# A minibinder for a Legionella mobilisation domain protein

The target was a bacterial mobilisation domain-containing protein from Legionella, or possibly one domain of it.

Target sequence: MIKTKSMRIRLTEEEWSGADSASISLFGRPNKSRLMRKLLRDYIGMGPDLTDEEMTAFREAIRQLTGMARNLNQITARMNSDNKQNSPLSPEYIKRLSSLVREVNEQLKGYVSHTVNRYQEVVNHGKRS

Starting binder, 81 residues: MKKKYLDLAIKIAEKAIKALEKLQKLVNSDKDDEEVDKYVEIFVAYIDLFDYILSLIEEPDDEVIEKLREKYEKIVEEEEE

Co-folded model of the target and the binder:
Amino acid sequence: MIKTKSMRIRLTEEEWSGADSASISLFGRPNKSRLMRKLLRDYIGMGPDLTDEEMTAFREAIRQLTGMARNLNQITARMNSDNKQNSPLSPEYIKRLSSLVREVNEQLKGYVSHTVNRYQEVVNHGKRS
Amino acid sequence: MKKKYLDLAIKIAEKAIKALEKLQKLVNSDKDDEEVDKYVEIFVAYIDLFDYILSLIEEPDDEVIEKLREKYEKIVEEEEE
Repeated sequence: MIKTKSMRIRLTEEEWSGADSASISLFGRPNKSRLMRKLLRDYIGMGPDLTDEEMTAFREAIRQLTGMARNLNQITARMNSDNKQNSPLSPEYIKRLSSLVREVNEQLKGYVSHTVNRYQEVVNHGKRS
Repeated sequence: MKKKYLDLAIKIAEKAIKALEKLQKLVNSDKDDEEVDKYVEIFVAYIDLFDYILSLIEEPDDEVIEKLREKYEKIVEEEEE
């Protein structure tokens, strides 16, 4: 998405330094603009600002899940036909599907919580050293 | 994607997992095909809704999200039947 709007804000010396420290901890380098954009997105509910790698891994996991769900739907459609046979719906298939759904859901929960926890961890560890 | 939509996606995934838990028990006990079909349909409905809401991650539309909420409530109602 192309960024076409900007705004300016004034910060105290303490806010300026804190923004640098926080952005270094979160992104590995000072970047106040990225930090402010992240905080704005969190506040207005636009969701986590995932990296390209995180988004790719997440989409791949979802693609696998939907493929397995479609296979399950095809299996039950065959079971409803007149030539029912040994059902291919195995306990192992259901276990794999359950594991994948749980993994995807845990990743999603982690993305929501990781945004908050990562910022909170930075604040706490800044006091230590 | 808005945080409230992510929270809904999480709830939908949890419902799908519960449907799979029921399905696992039915398959392990070699239970009635009609109950197996029921929980497969419930699971697929939740997964279809989950996939759709997550496809809006980059392009959210509040009108579409309201339709998704209505579909979710309908699935929950059918599950209670």

The site was a largely helical surface, where hydrophobic target residues such as Phe58, Ile62, Ile94, Val101 and Leu108 lay among arginines and lysines. The binder rested its first two helices against it. All structures and effects on binding here were computed, and none was measured. Each mutant was compared with its parent, the best design up to that point.

## Along the first helix and its flanks

Once L20F was in the sequence, predicted affinity fell sharply. Binder Leu20 had nestled against target Leu97 and Ser98, whereas the mutant could not be placed reliably. The rigid, larger ring may not have fitted there.

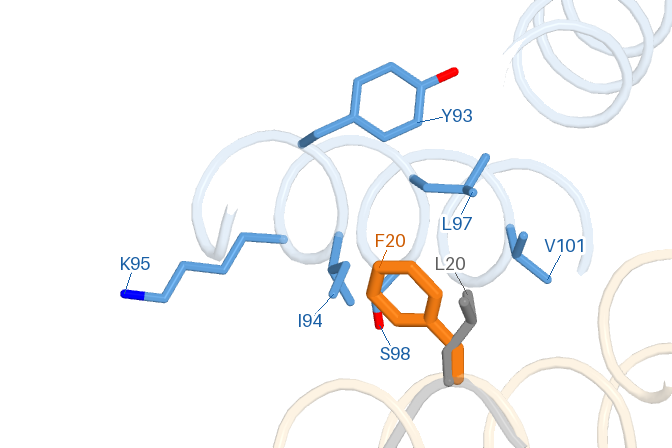
L20F overlaid on the parent's pose, with the old side chain gray, the new one orange, and target residues including Leu97 and Ser98 blue. In every panel, a dashed line is a polar contact in that particular model; the description keeps to bonds found in a majority of the models.

One would expect the D7L/S55N mutant to bind more tightly, and it became the parent. Binder Asp7 had made no lasting contact, but leucine reached target Val112, a plausible hydrophobic gain. Position 55, on the second helix, had no stable partner before or after. Neither mutation was tested alone.

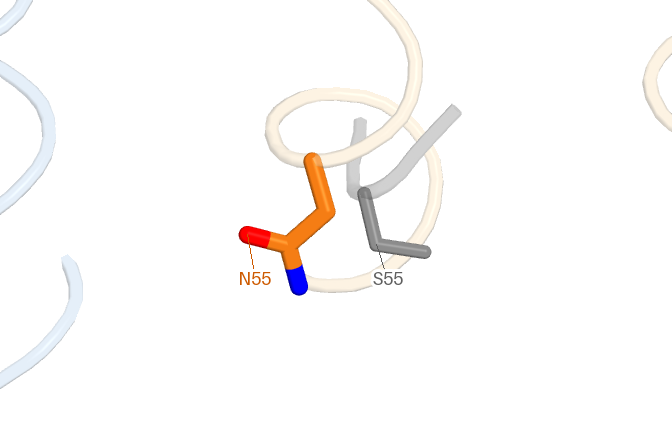
S55N, with no target residue near enough to draw.

K3I/Q24L was predicted to preserve affinity, and the parent stayed. Binder Ile3 settled against target Val112 and Thr115, which lysine had only grazed. Leu24 kept glutamine's contact with target Ile94 and added Pro91 and Lys95. The extra nonpolar contact brought no evident reward.

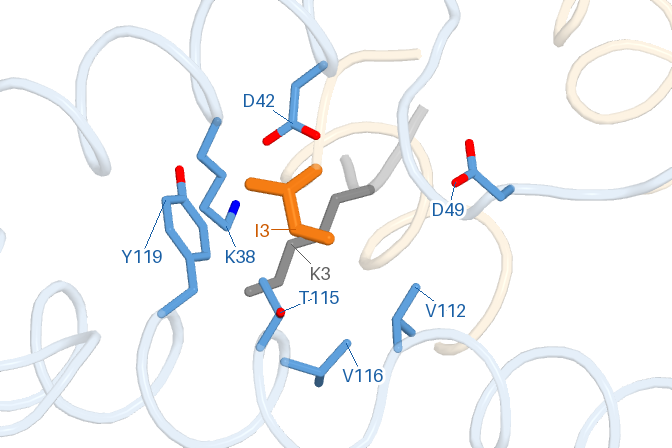
K3I beside target Val112, Thr115 and Val116.

For M1S, the computed call was better, and it was carried forward. Binder Met1 had touched target Gly45, while serine held no regular contact. Elsewhere, binder Leu6, Ala9 and Leu54 gained target Tyr111, Leu108 and Arg59, respectively, although Glu14 lost its salt bridge to target Lys109 and Asp51 left target Ile62. Perhaps the smaller residue let the helices settle differently.

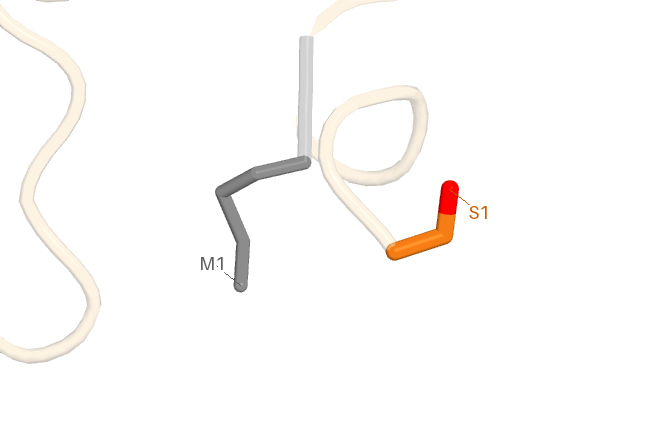
M1S, with the old binder overlaid on the new pose and no target residue close enough to show.

Applied to this new parent, K2T/Q24E was predicted to be neutral. Binder Lys2 had leaned on target Asp49; threonine also hydrogen-bonded to that residue's backbone and reached Leu50. Binder Glu24 kept target Ile94 and formed a salt bridge with Lys95. Despite these complementary pairings, the mutant was not kept.

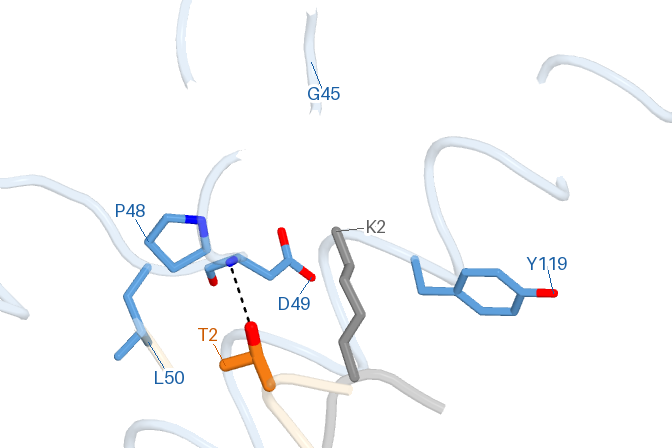
K2T near target Pro48, Asp49 and Leu50.

With I10A/D33L in place, modelled affinity was far lower, and no dependable binding position emerged. Binder Ile10 had lain against target Leu108 and Lys109, while Asp33, on the second helix, only brushed target Met79 and Asn80. Losing isoleucine's bulk seemed the likelier cause, though the mutations were not separated.

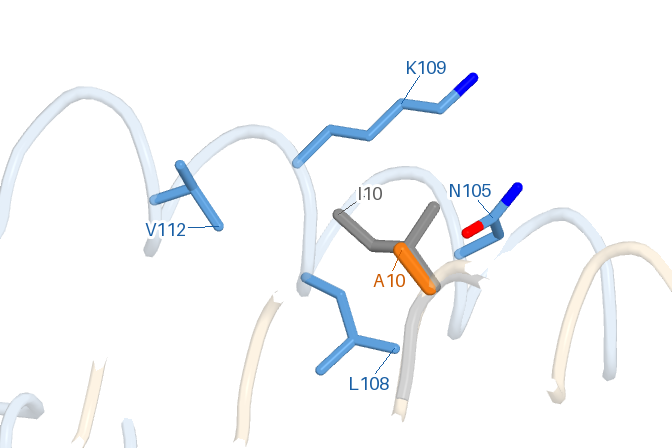
I10A overlaid on the parent's pose, facing target Asn105, Leu108, Lys109 and Val112.

The K2T/I17Y mutant was expected to bind about as tightly as the parent, which stayed. Binder Thr2 again added the backbone bond to target Asp49 and contact with Leu50. Tyr17 kept isoleucine's partners, target Val101 and Arg102, added Ser98 and hydrogen-bonded to Arg102. However, binder Glu21 lost its salt bridge to that arginine, possibly cancelling the gain.

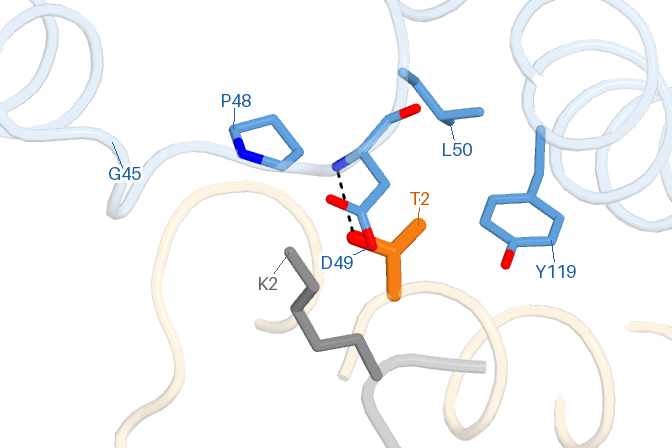
K2T of the K2T/I17Y mutant, beside target Asp49 and Leu50.

## Around target Phe58 and the nearby loop

I57M was predicted to leave affinity much as it was, and was not adopted. Binder Ile57, late in the second helix, had touched target Leu50, Met55 and Phe58. Methionine kept them and reached Tyr111, so this patch apparently accepted either hydrophobic shape.

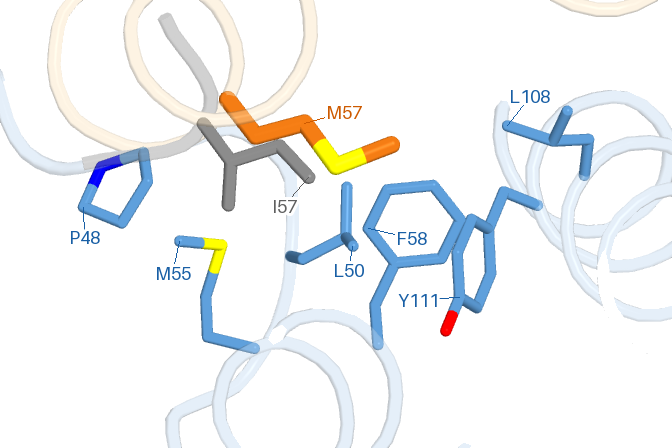
I57M among target Leu50, Met55, Phe58 and Tyr111.

For K2R/A13V, the computed call was worse. Binder Arg2 added a salt bridge to lysine's contact with target Asp49, and Val13, like alanine, met target Asn105. Contacts shifted both ways elsewhere: binder Glu14 regained target Lys109, for example, while binder Leu6 and Ala9 lost target Tyr111 and Leu108. Either mutation might have disturbed the seating of the first helix.

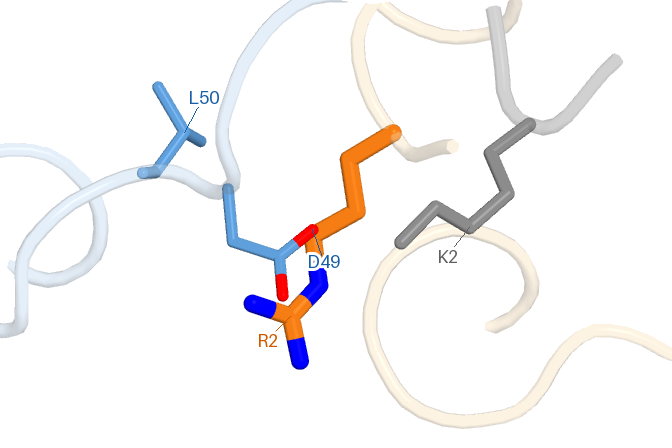
K2R by target Asp49 and Leu50, with the old binder overlaid on the new pose.

In this binder, P60G was predicted to be severely detrimental. Pro60, in the loop after the second helix, had only skimmed target Arg41, and glycine had no settled partner. Among other shifts, binder Leu6, Ala9 and Leu54 lost target Tyr111, Leu108 and Phe58. Proline restricts the backbone and glycine frees it, so the loop's stiffness may have mattered more than its contact.

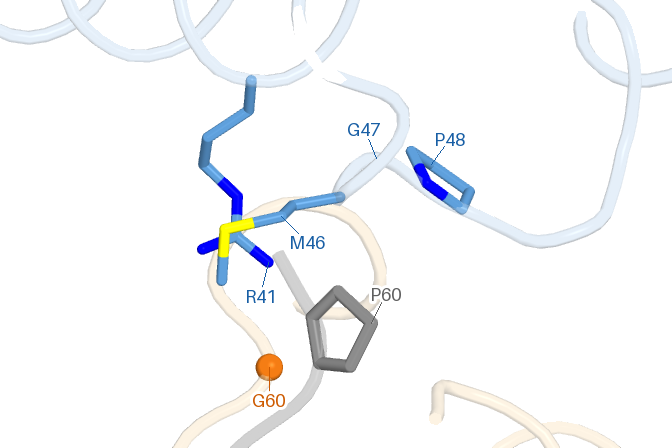
P60G near target Arg41, Met46, Gly47 and Pro48.

Once K2T/L54Y was introduced, predicted affinity rose, and this mutant became the parent. Binder Tyr54 kept leucine's partners, target Phe58, Arg59 and Ile62, and added Met55. Thr2 again engaged target Asp49 and Leu50. Binder Phe50 gained target Leu65, while Glu58 lost its bridge to target Arg59. Since earlier pairs containing K2T were neutral, the broad aromatic ring was a plausible explanation, but it was never tested alone.

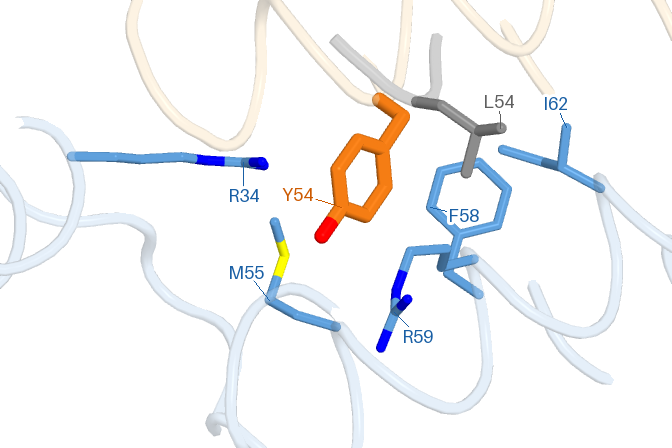
L54Y against target Met55, Phe58, Arg59 and Ile62.

## Facing the target helix from Pro91 to Leu108

One would expect I17Y/D51E to bind about as tightly as this parent, which was retained. Binder Tyr17 again added target Ser98 and a hydrogen bond to Arg102, and Glu21 in the binder again lost its salt bridge. Binder position 51 only grazed target Ile62 with either acid.

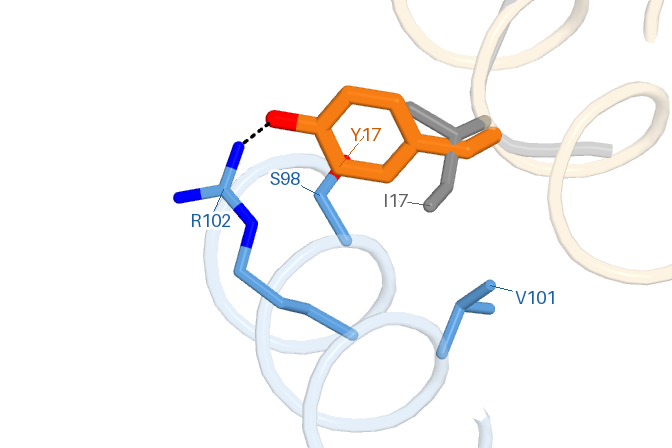
I17Y beside target Ser98, Val101 and Arg102.

A9V/L23I was predicted to preserve affinity and was left behind. Binder Val9 added target Phe58 to alanine's contact with Leu108, while Ile23 kept target Ile94 but lost Leu89. The binder gained contacts elsewhere, but its Phe50 left target Phe58, so these conservative swaps seemed mainly to redistribute packing.

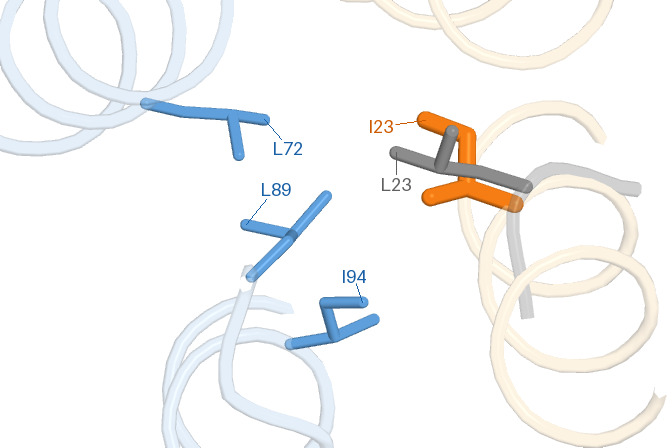
L23I near target Leu72, Leu89 and Ile94.

For Q24E alone, the computed call was no difference, and the parent stood. Binder Glu24 kept target Ile94 and exchanged Pro91 for a salt bridge with Lys95. Such bridges often gain little, because both charges must give up water to pair.

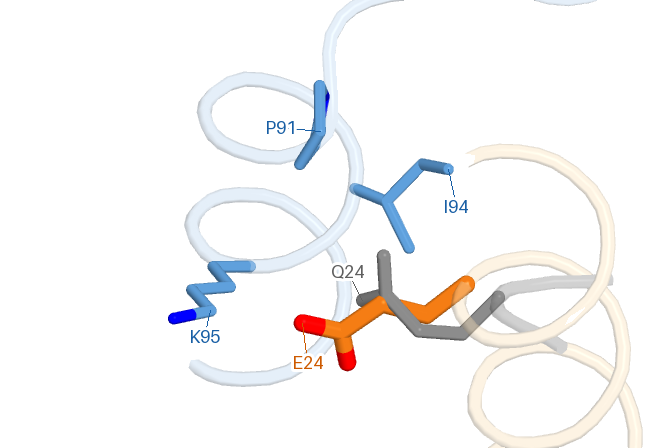
Q24E facing target Pro91, Ile94 and Lys95.

Applied to the same parent, I17Y/A45G was predicted to be neutral and was not kept. Once more, target Arg102 gained a hydrogen bond from binder Tyr17 and lost its bridge to binder Glu21. Position 45, on the second helix, made no persistent contact as alanine or glycine.

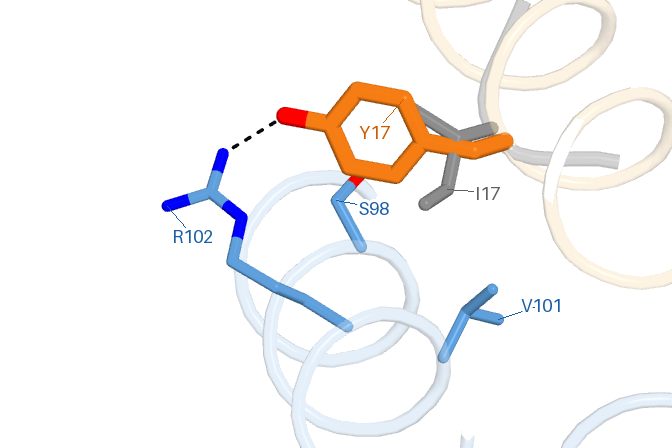
I17Y of the I17Y/A45G mutant, with target Ser98, Val101 and Arg102.

## The end of the second helix and its loop

With E59L/E63P in the sequence, predicted affinity dropped steeply. Binder Glu59 had formed salt bridges with target Lys3 and Arg37 and touched Arg41; leucine did none of this. Pro63 lost glutamate's faint contact with target Met1. The binder shifted, and its Thr2 left target Asp49 and Leu50. Lost charge pairing, proline in the third helix, or both could have been responsible.

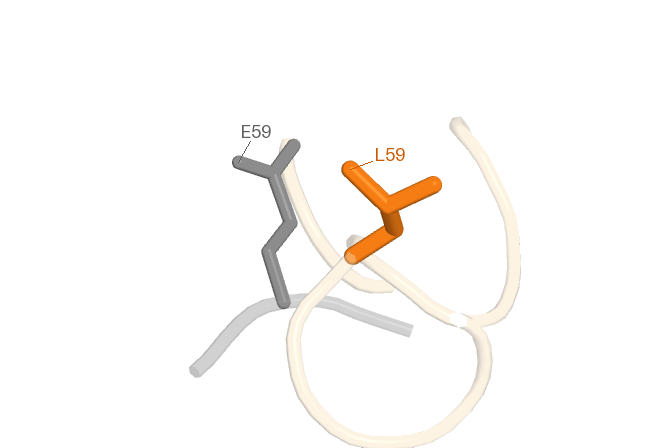
E59L, with the old binder overlaid on the new pose and no target residue within drawing range.

The Y54L/L56S mutant was expected to bind more weakly than the parent. Back as leucine, binder position 54 lost target Met55, and among other shifts, binder Phe50 left target Phe58. This fitted a preference for tyrosine. Yet position 56, though without a stable target contact in either form, might have needed leucine to support the binder's fold.

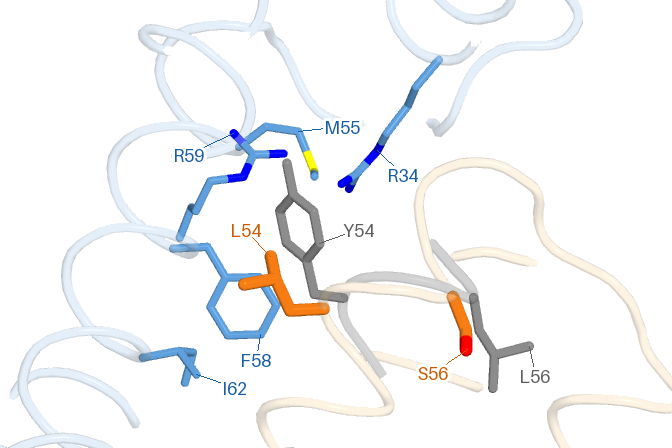
Y54L/L56S with target Met55, Phe58, Arg59 and Ile62.

## Opposite target Asn105

A13T was predicted to preserve the parent's affinity and was not adopted. Binder Ala13 had rested against target Asn105; threonine added a hydrogen bond to it and reached Val101. Binder Lys3 meanwhile lost target Val112, perhaps offsetting those gains.

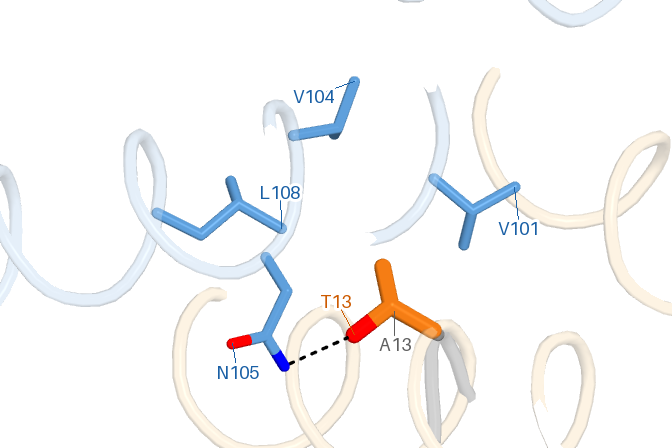
A13T among target Val101, Val104, Asn105 and Leu108.

## The whole interface

The best design was the K2T/L54Y mutant, carrying M1S/K2T/D7L/L54Y/S55N in all, and it was predicted to bind far better than the start.

Final sequence: STKKYLLLAIKIAEKAIKALEKLQKLVNSDKDDEEVDKYVEIFVAYIDLFDYIYNLIEEPDDEVIEKLREKYEKIVEEEEE

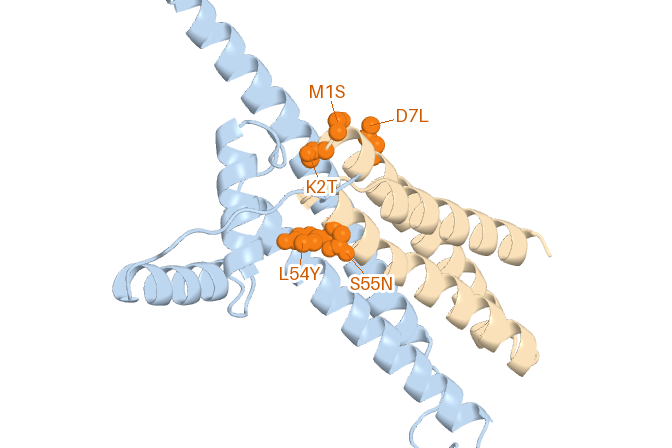
The final complex, with the target pale blue, the binder pale orange and side chains differing from the start as orange spheres.

So what did this target want? The predictions favored two helices presenting a long hydrophobic face. On the first, binder Leu6, Ile10, Ile17, Leu20, Leu23 and Val27 followed the target from Val112 to Leu89. On the second, binder Val40, Phe43, Ile47, Phe50, Tyr54 and Ile57 covered target residues from Thr76 to Met55, with an aromatic apparently preferred at binder position 54. At the edges, binder Glu21 and Glu59 met basic target residues, and Thr2 bonded to the target's backbone. Serine beat methionine at binder position 1. Leu7 arrived in a favored pair, though its contact did not persist.

The predictions argued against phenylalanine at binder position 20 and glycine at 60, and, less certainly because these came in pairs, against shrinking Ile10, removing Glu59's charge or combining Arg2 with Val13. Binder positions 17, 24 and 57 tolerated the alternatives tried, but an extra contact there was not enough to improve predicted binding.